The target is bacteriohemerythrin from Anaerolineae.

Target sequence: MITWDDSMTTGVAEIDAQHKELIERYNAFAETLYSHTFMTLEAGELLDFLQFYAVWHFEREEECFHKYECPVAAANKEAHAEFIHKFGQFYEQWQTQGMKPELIRQTFAELGVWIANHIRKIDTELYPCYVAHSQQ

Starting nanobody, numbered sequentially along the chain: QVQLVEYGGGSVQAGGYLRLSCVASGSTDRIFMMGWYRQAPGKERELVASIFSYGGTIYADSVKGRFTISRDNAKNTVYLQMNSLKPEDTAVYYCAARIRGYPGKLYWGQGTQVTVSS

In silico complex, binder last:
């Protein structure tokens, strides 16, 4: 579970809203792991939405950083690719109904740690670059 | 596998409205999302609105409050009601469908032109 707090606020309304939605969708699937409903059709729909939303949000973020020629743009794109790869590994494990529930929970929790760390980095490493260019 | 056909494009004056529809056919049982993207000349294709099999929706900020996406599951059809149209909404509008699974595959329609004159 990821809890939103003020350290995740970038000050860019569109980005903050997208981050809150991403967290909400992550937490929705995480809840199925605690309630042991993670193999239902409804749980699968949460994962498919999370995949779609994460990809869409990453593309929006990457377009902005490329547009403003941020020095960290390439590293950010590689971090996004790493998340997508890890999500794919999780998705395959989730689809394999014989996998141990503890491994599924652990692998999904690692995605959550990544999400929280990524969001917080916007404030310290990426946000100043974005703000400096967005005032054109 | 999945075929998408758009209807309802055209030309209108600013402040007007249009309703687009998109009919999906073929292997539609695994579609988890249908939506609308648009591409203006010289710009990249962008998401306008999408609707998911469970009923949730996403809208681009530029269209919130003006556009509404809806779906008729029995007809495998998605609609986009576009109100309070602006010249900035001028683009080719594409229907899209995403299949469940990883990586999700996105299918595209042929596109329909929407032109909004001032």
């Amino acid at each position: 579970m990821i809890t939103w707090d003020d350290s995740m606020t970038t000050g860019v309304a569109e980005i903050d809203a997208q981050h809150k939605e991403l967290i909400e969708r992550y937490n929705a699937f995480a809840e199925t792991l605690y309630s042991h409903t993670f193999m239902t059709l409804e749980a699968g729909e949460l994962l498919d939405f999370l995949q779609f939303y994460a990809v869409w949000h990453f593309e929006r973020e990457e377009e902005c950083f490329h547009k403003y020629e941020c020095p960290v743009a390439a590293a950010n794109k590689e971090a996004h690719a790493e998340f997508i790869h890890k999500f794919g590994q999780f998705y395959e494990q989730w689809q394999t109904q014989g996998m141990k529930p503890e491994l599924i929970r652990q692998t999904f929790a690692e995605l959550g740690v990544w999400i929280a760390n990524h969001i917080r980095k916007i404030d310290t490493e990426l946000y100043p670059c974005y703000v400096a260019h967005s005032q054109q | 596998q999945v075929q998408l056909v758009e209807y309802g494009g055209g030309s209108v004056q600013a402040g007007g409205y249009l309703r687009l529809s998109c009919v999906a056919s073929g292997s539609t049982d695994r579609i988890f999302m249908m939506g609308w993207y648009r591409q203006a000349p010289g710009k990249e294709r962008e998401l306008v609105a999408s609707i998911f099999s469970y009923g949730g929706t996403i809208y681009a900020d530029s269209v919130k409050g003006r556009f509404t996406i809806s779906r008729d599951n029995a007809k495998n059809t998605v609609y986009l009601q576009m109100n309070s149209l602006k010249p900035e909404d001028t683009a080719v509008y594409y229907c899209a469908a995403r299949i469940r699974g990883y990586p999700g595959k996105l299918y595209w329609g042929q596109g329909t032109q929407v032109t909004v004159s001032s």

All structures and binding changes described here were predicted by computation, and none was confirmed by measurement.

The first design changed two neighbours in the binder's CDR2 loop, Ser53 to Gln and Tyr54 to Thr. If both were made, binding was likely to be poorer. Ser53 had formed a hydrogen bond with the target's Glu45, while Tyr54 lay against Glu45 and Phe49. The variant had no reliable docked position. A longer side chain at 53 or the missing ring at 54 could have been responsible, and the starting nanobody remained the current lead.

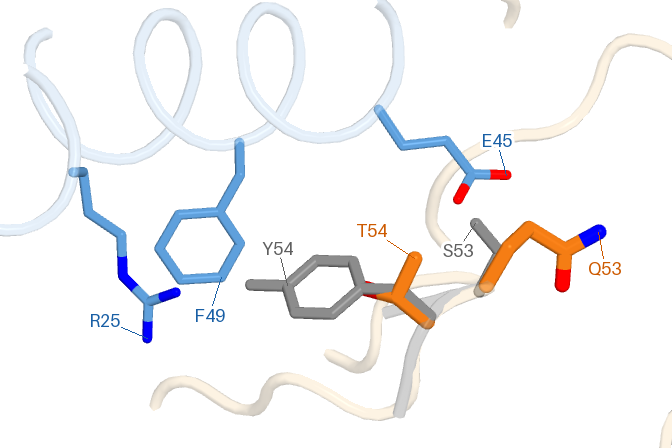
Ser53 to Gln and Tyr54 to Thr near the target's Arg25, Glu45 and Phe49, with old side chains in gray, new ones in orange and target residues in blue. Dashes in these pictures mark polar contacts in a single prediction; the text goes by what most predictions agree on, which may be fewer bonds.

Next came Tyr54 to Phe, together with Arg98 to Lys in CDR3. Predicted affinity following these mutations turned out higher. Phe54 kept the contact with the target's Phe49 but not with Glu45. Lys98 only grazed the target's Gln51 and Phe52, whereas arginine had rested against that phenylalanine. Dropping a hydroxyl may have suited the greasy surroundings of Phe49, but the contacts did not explain the gain, and neither mutation could be credited alone. Both were carried forward.

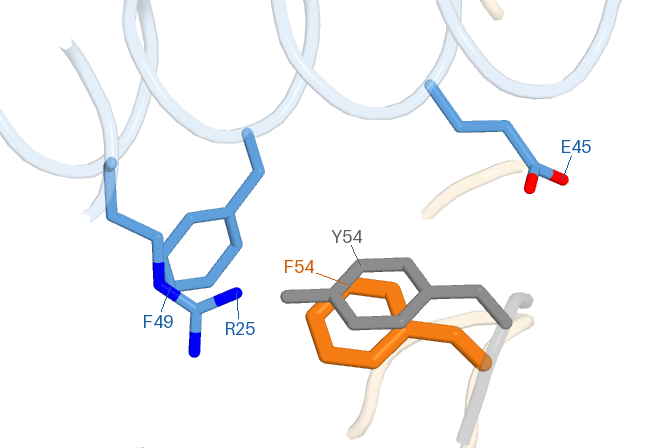
Tyr54 to Phe, with the target's Arg25, Glu45 and Phe49.

With Ser53 to Val, the binder was predicted to hold the target far less firmly. In the current lead, this serine only brushed the target's Glu45, yet with valine the complex could not be modelled with confidence. Valine branches right next to the backbone, so it may have crowded the loop or changed its shape. Serine stayed.

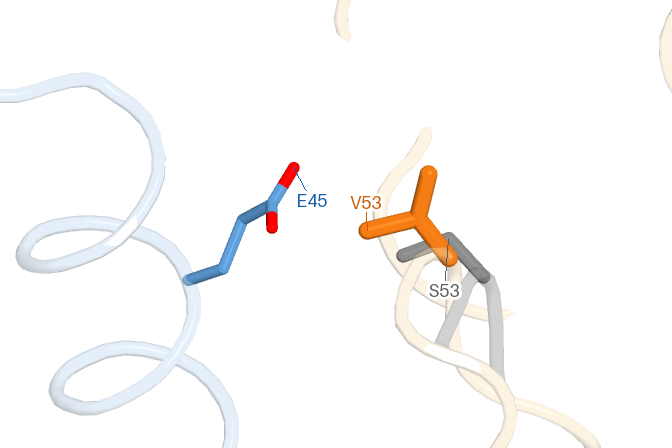
Ser53 to Val beside the target's Glu45.

Gly101 to Tyr, in CDR3, was expected to render the binder much less potent at binding than the current lead. The glycine had used its backbone to form hydrogen bonds with the target's Asp48 and Tyr91, and the tyrosine variant found no convincing placement. Glycine lets a chain turn tightly and approach a surface closely, and a large ring probably prevented one or both. The mutation was dropped.

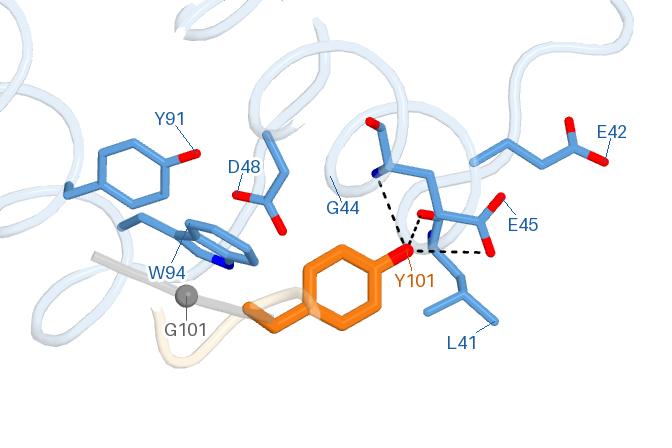
Gly101 to Tyr, with target residues including Glu45, Asp48, Tyr91 and Trp94.

The following design paired Gly56 to Ser in CDR2 with Pro103 to Arg in CDR3. If these were made, binding was likely to be better. Gly56 had had no consistent partner, but serine formed a hydrogen bond with the target's Arg25 and leaned on Phe49. The binder's Phe54 also picked up a contact with the target's Glu45. Pro103 had skimmed the target's Gln51, and Arg103 made no lasting contact at this stage. The visible gains were in CDR2, although replacing a rigid proline could also have mattered. This design became the current lead.

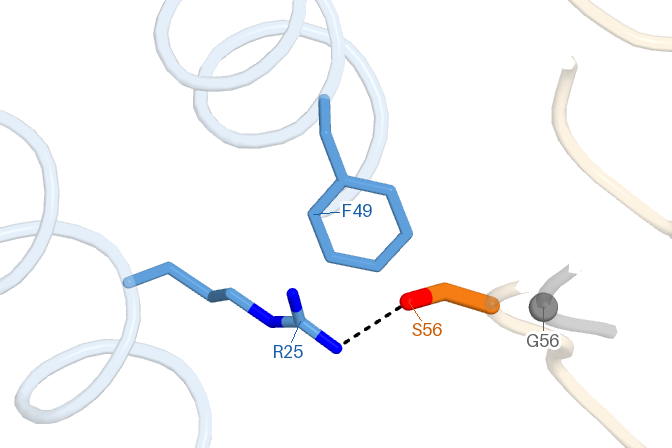
Gly56 to Ser, with the target's Arg25 and Phe49.

Computed affinity following Tyr102 to Leu, in CDR3, came out higher. The tyrosine had sat against the target's Gln51, Phe87, Gly88 and Tyr91 and formed a hydrogen bond with the backbone of Ile84. Leucine gave up that bond and the packing against Gln51, but kept its own backbone hydrogen bond to Gln51, stayed against the other three residues and added Glu92. A compact hydrophobic side chain apparently fitted here well enough to outweigh the lost polar contact. Leu102 was kept.

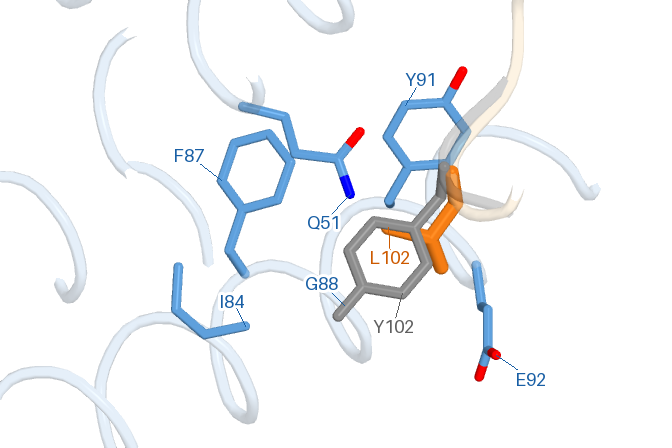
Tyr102 to Leu among the target's Gln51, Ile84, Phe87, Gly88, Tyr91 and Glu92.

With Ile58 to Val, in CDR2, the modelled binder held the target far less firmly. Isoleucine had touched a cluster of target aromatics, Phe49, Phe52, Tyr53 and Trp56. Valine, just one carbon smaller, no longer reached Phe52. Elsewhere, the binder's Ser56 lost its contact with the target's Phe49, and Lys98 lost one with the target's Phe52. The extra carbon seemed to fill the cluster and help seat the rest of the binder, so Ile58 stayed.

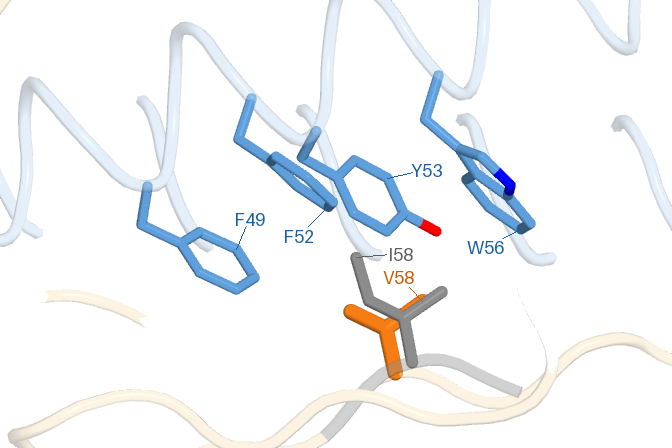
Ile58 to Val against the target's Phe49, Phe52, Tyr53 and Trp56.

Phe54 to Tyr and Tyr59 to Ala, both in CDR2, were together predicted to leave the binder less potent at binding than the current lead. The restored tyrosine at 54 touched the target's Phe49 but not Glu45. Position 59 made only glancing contact with the target's Trp56, before and after. Over in CDR3, Leu102 lost its backbone hydrogen bond to the target's Gln51 and its contact with Glu92, suggesting a shift in how the binder sat. This was consistent with Phe being preferable to Tyr at 54, though Ala59 could equally have been the cause. Neither was adopted.

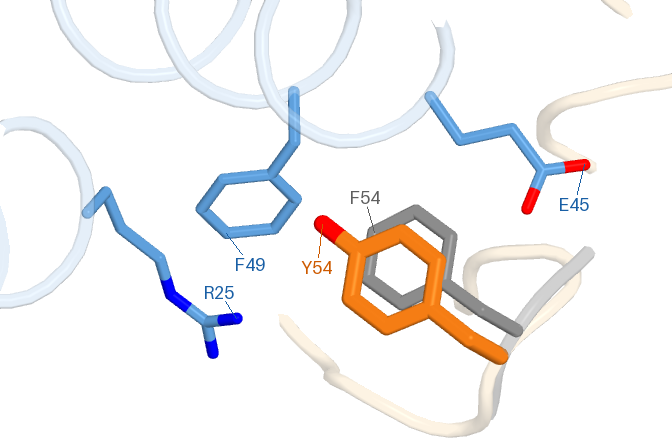
Phe54 to Tyr, with the target's Arg25, Glu45 and Phe49.

If Phe54 to His and Ser56 to Ala were made, binding was likely to be comparable. Histidine kept a ring against the target's Phe49 while losing the contact with Glu45. Alanine also stayed against Phe49, but had no hydroxyl to offer Arg25. Unless the two mutations offset each other, that hydrogen bond was dispensable, and a ring at 54 with a small residue at 56 was enough. The current lead was unchanged.

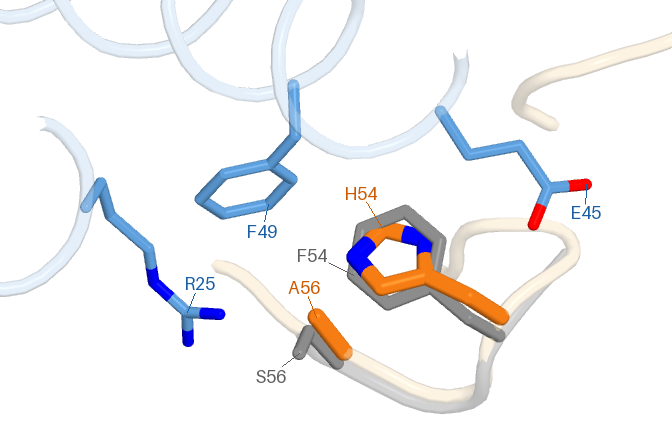
Phe54 to His and Ser56 to Ala, with the target's Arg25, Glu45 and Phe49.

Predicted affinity following Phe32 to Ala, in CDR1, proved higher. The phenylalanine had pressed against the target's Asp48 and Phe49, whereas alanine made only faint contact with Glu45 and Asp48. The gains appeared in CDR2. The binder's Phe52 now reached the target's Glu45, Ser53 formed a backbone hydrogen bond with the same glutamate, and Phe54 exchanged its contact with Phe49 for one with Leu41. The bulky ring may have been keeping CDR2 from settling against the target's helix. Ala32 joined the current lead.

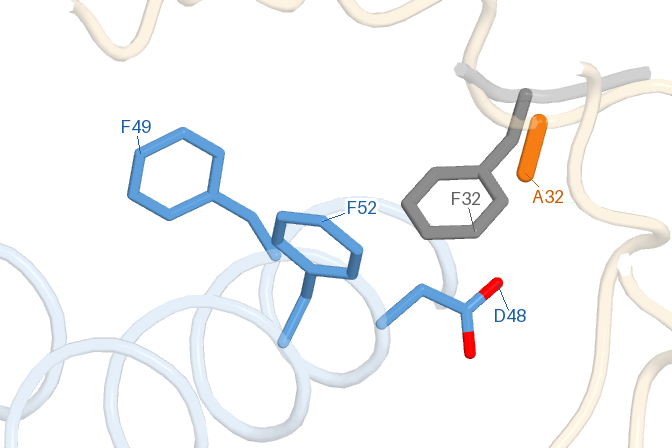
Phe32 to Ala near the target's Asp48, Phe49 and Phe52.

With Phe52 to Lys and Ser56 to Asn, both in CDR2, the binder was expected to hold the target far less firmly. The binder's Phe52 had spanned the target's Glu45, Phe49 and Phe52, while Ser56 had touched Phe49 and bonded to Arg25. No trustworthy arrangement emerged for the variant. Putting a charge where a ring had met two other rings was a plausible cause, even with a glutamate nearby, but the larger asparagine may have contributed. Both mutations were discarded.

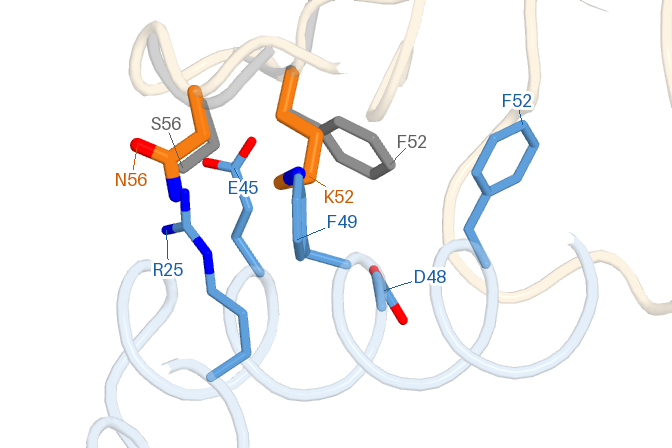
Phe52 to Lys and Ser56 to Asn, laid onto the earlier design's pose, with the target's Arg25, Glu45, Asp48, Phe49 and Phe52.

Ser56 to Thr combined with Leu102 to Ile was predicted to make the binder much less potent at binding than the current lead. Threonine stayed against the target's Phe49 but lost the hydrogen bond to Arg25. Isoleucine touched the target's Gln51, Phe87 and Tyr91, but lacked leucine's backbone bond to Gln51 and its contacts with Gly88 and Glu92. The binder's framework residue Leu47 also came away from the target's Phe52. Since the Ala56 design had managed without the Arg25 bond, the likelier problem was branching next to the backbone, at either or both positions. Ser56 and Leu102 were retained.

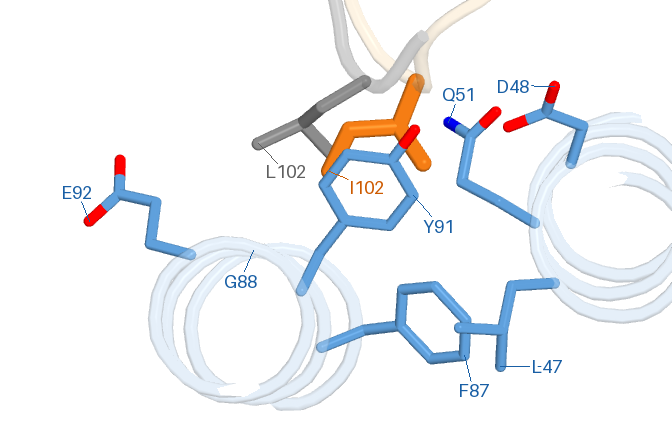
Leu102 to Ile, with target residues including Gln51, Phe87, Gly88, Tyr91 and Glu92.

If Ser53 to Gly was made, binding was likely to be about the same. The hydrogen bond to the target's Glu45 now came from the binder's backbone, so it survived removal of the side chain. Alongside the valine and glutamine designs, this suggested that position 53 mainly needed to be small. The current lead kept its serine.

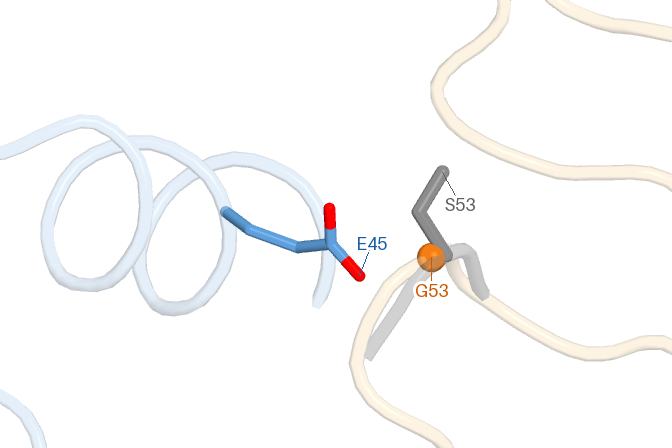
Ser53 to Gly beside the target's Glu45.

Computed affinity following Thr57 to Ile, in CDR2, was essentially unchanged. Both residues lay at the very edge of contact with the target's Phe49, so the added hydrophobic surface probably had little to press against. Thr57 stayed.

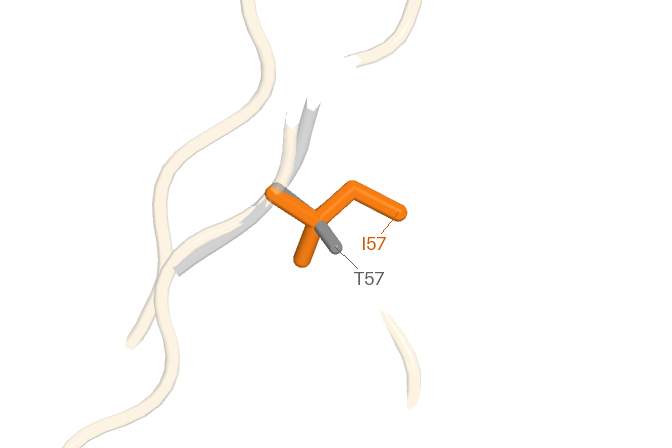
Thr57 to Ile, with no target residue close enough to be drawn.

With Ile58 to Pro in CDR2 and Arg100 to Lys in CDR3, the binder was predicted to hold the target far less firmly. Ile58 had filled the target's cluster of Phe49, Phe52, Tyr53 and Trp56, and Arg100 had rested on the target's Leu41. The variant could not be placed with any certainty. Proline is shorter and restricts the backbone, making it the natural suspect after the valine result, although Lys100 was never tested alone. Neither mutation was kept.

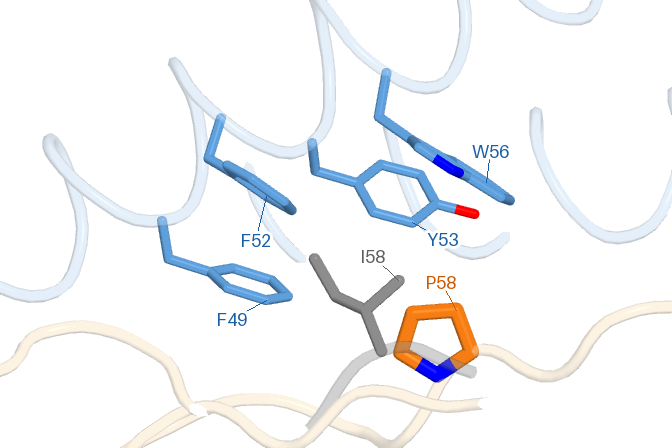
Ile58 to Pro against the target's Phe49, Phe52, Tyr53 and Trp56.

The best design overall was the one that added Phe32 to Ala to the earlier Tyr54 to Phe, Arg98 to Lys, Gly56 to Ser, Pro103 to Arg and Tyr102 to Leu. It was predicted to bind far better than the starting nanobody, with a confidently modelled interface.

Final sequence: QVQLVEYGGGSVQAGGYLRLSCVASGSTDRIAMMGWYRQAPGKERELVASIFSFGSTIYADSVKGRFTISRDNAKNTVYLQMNSLKPEDTAVYYCAAKIRGLRGKLYWGQGTQVTVSS

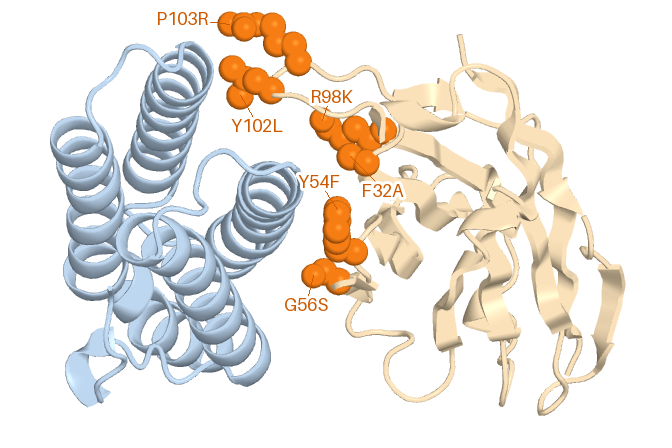
The whole final complex, with the target in pale blue, the binder in pale orange and side chains that differ from the start as orange spheres.

Taken together, the predictions favored close hydrophobic coverage of the target's Phe49, Phe52, Tyr53 and Trp56. The binder's Ile58 touched all four, supported by Phe52, Met33, Leu47 and Lys98. Around that core, they favored a ring at binder position 54, where Phe ended up against the target's Leu41, Glu42 and Glu45, and small residues at 32, 53 and 56. In CDR3, they favored Gly101 and Leu102, whose backbones bonded to the target's Asp48 and Gln51, with the leucine side chain against Gly88, Tyr91 and Glu92. In the final model, the binder's Arg103 also formed a salt bridge with Glu92, though its contribution was never isolated.

The clearest things to avoid were shortening Ile58, putting a branched side chain at 53 and adding bulk at 101. A charge at 52, residues larger than serine at 56 and isoleucine at 102 also looked unfavorable, but were only tried in pairs of mutations. Overall, the predictions favored a binder that filled the target's aromatic patch exactly and left its own loops room to lie close against the helices.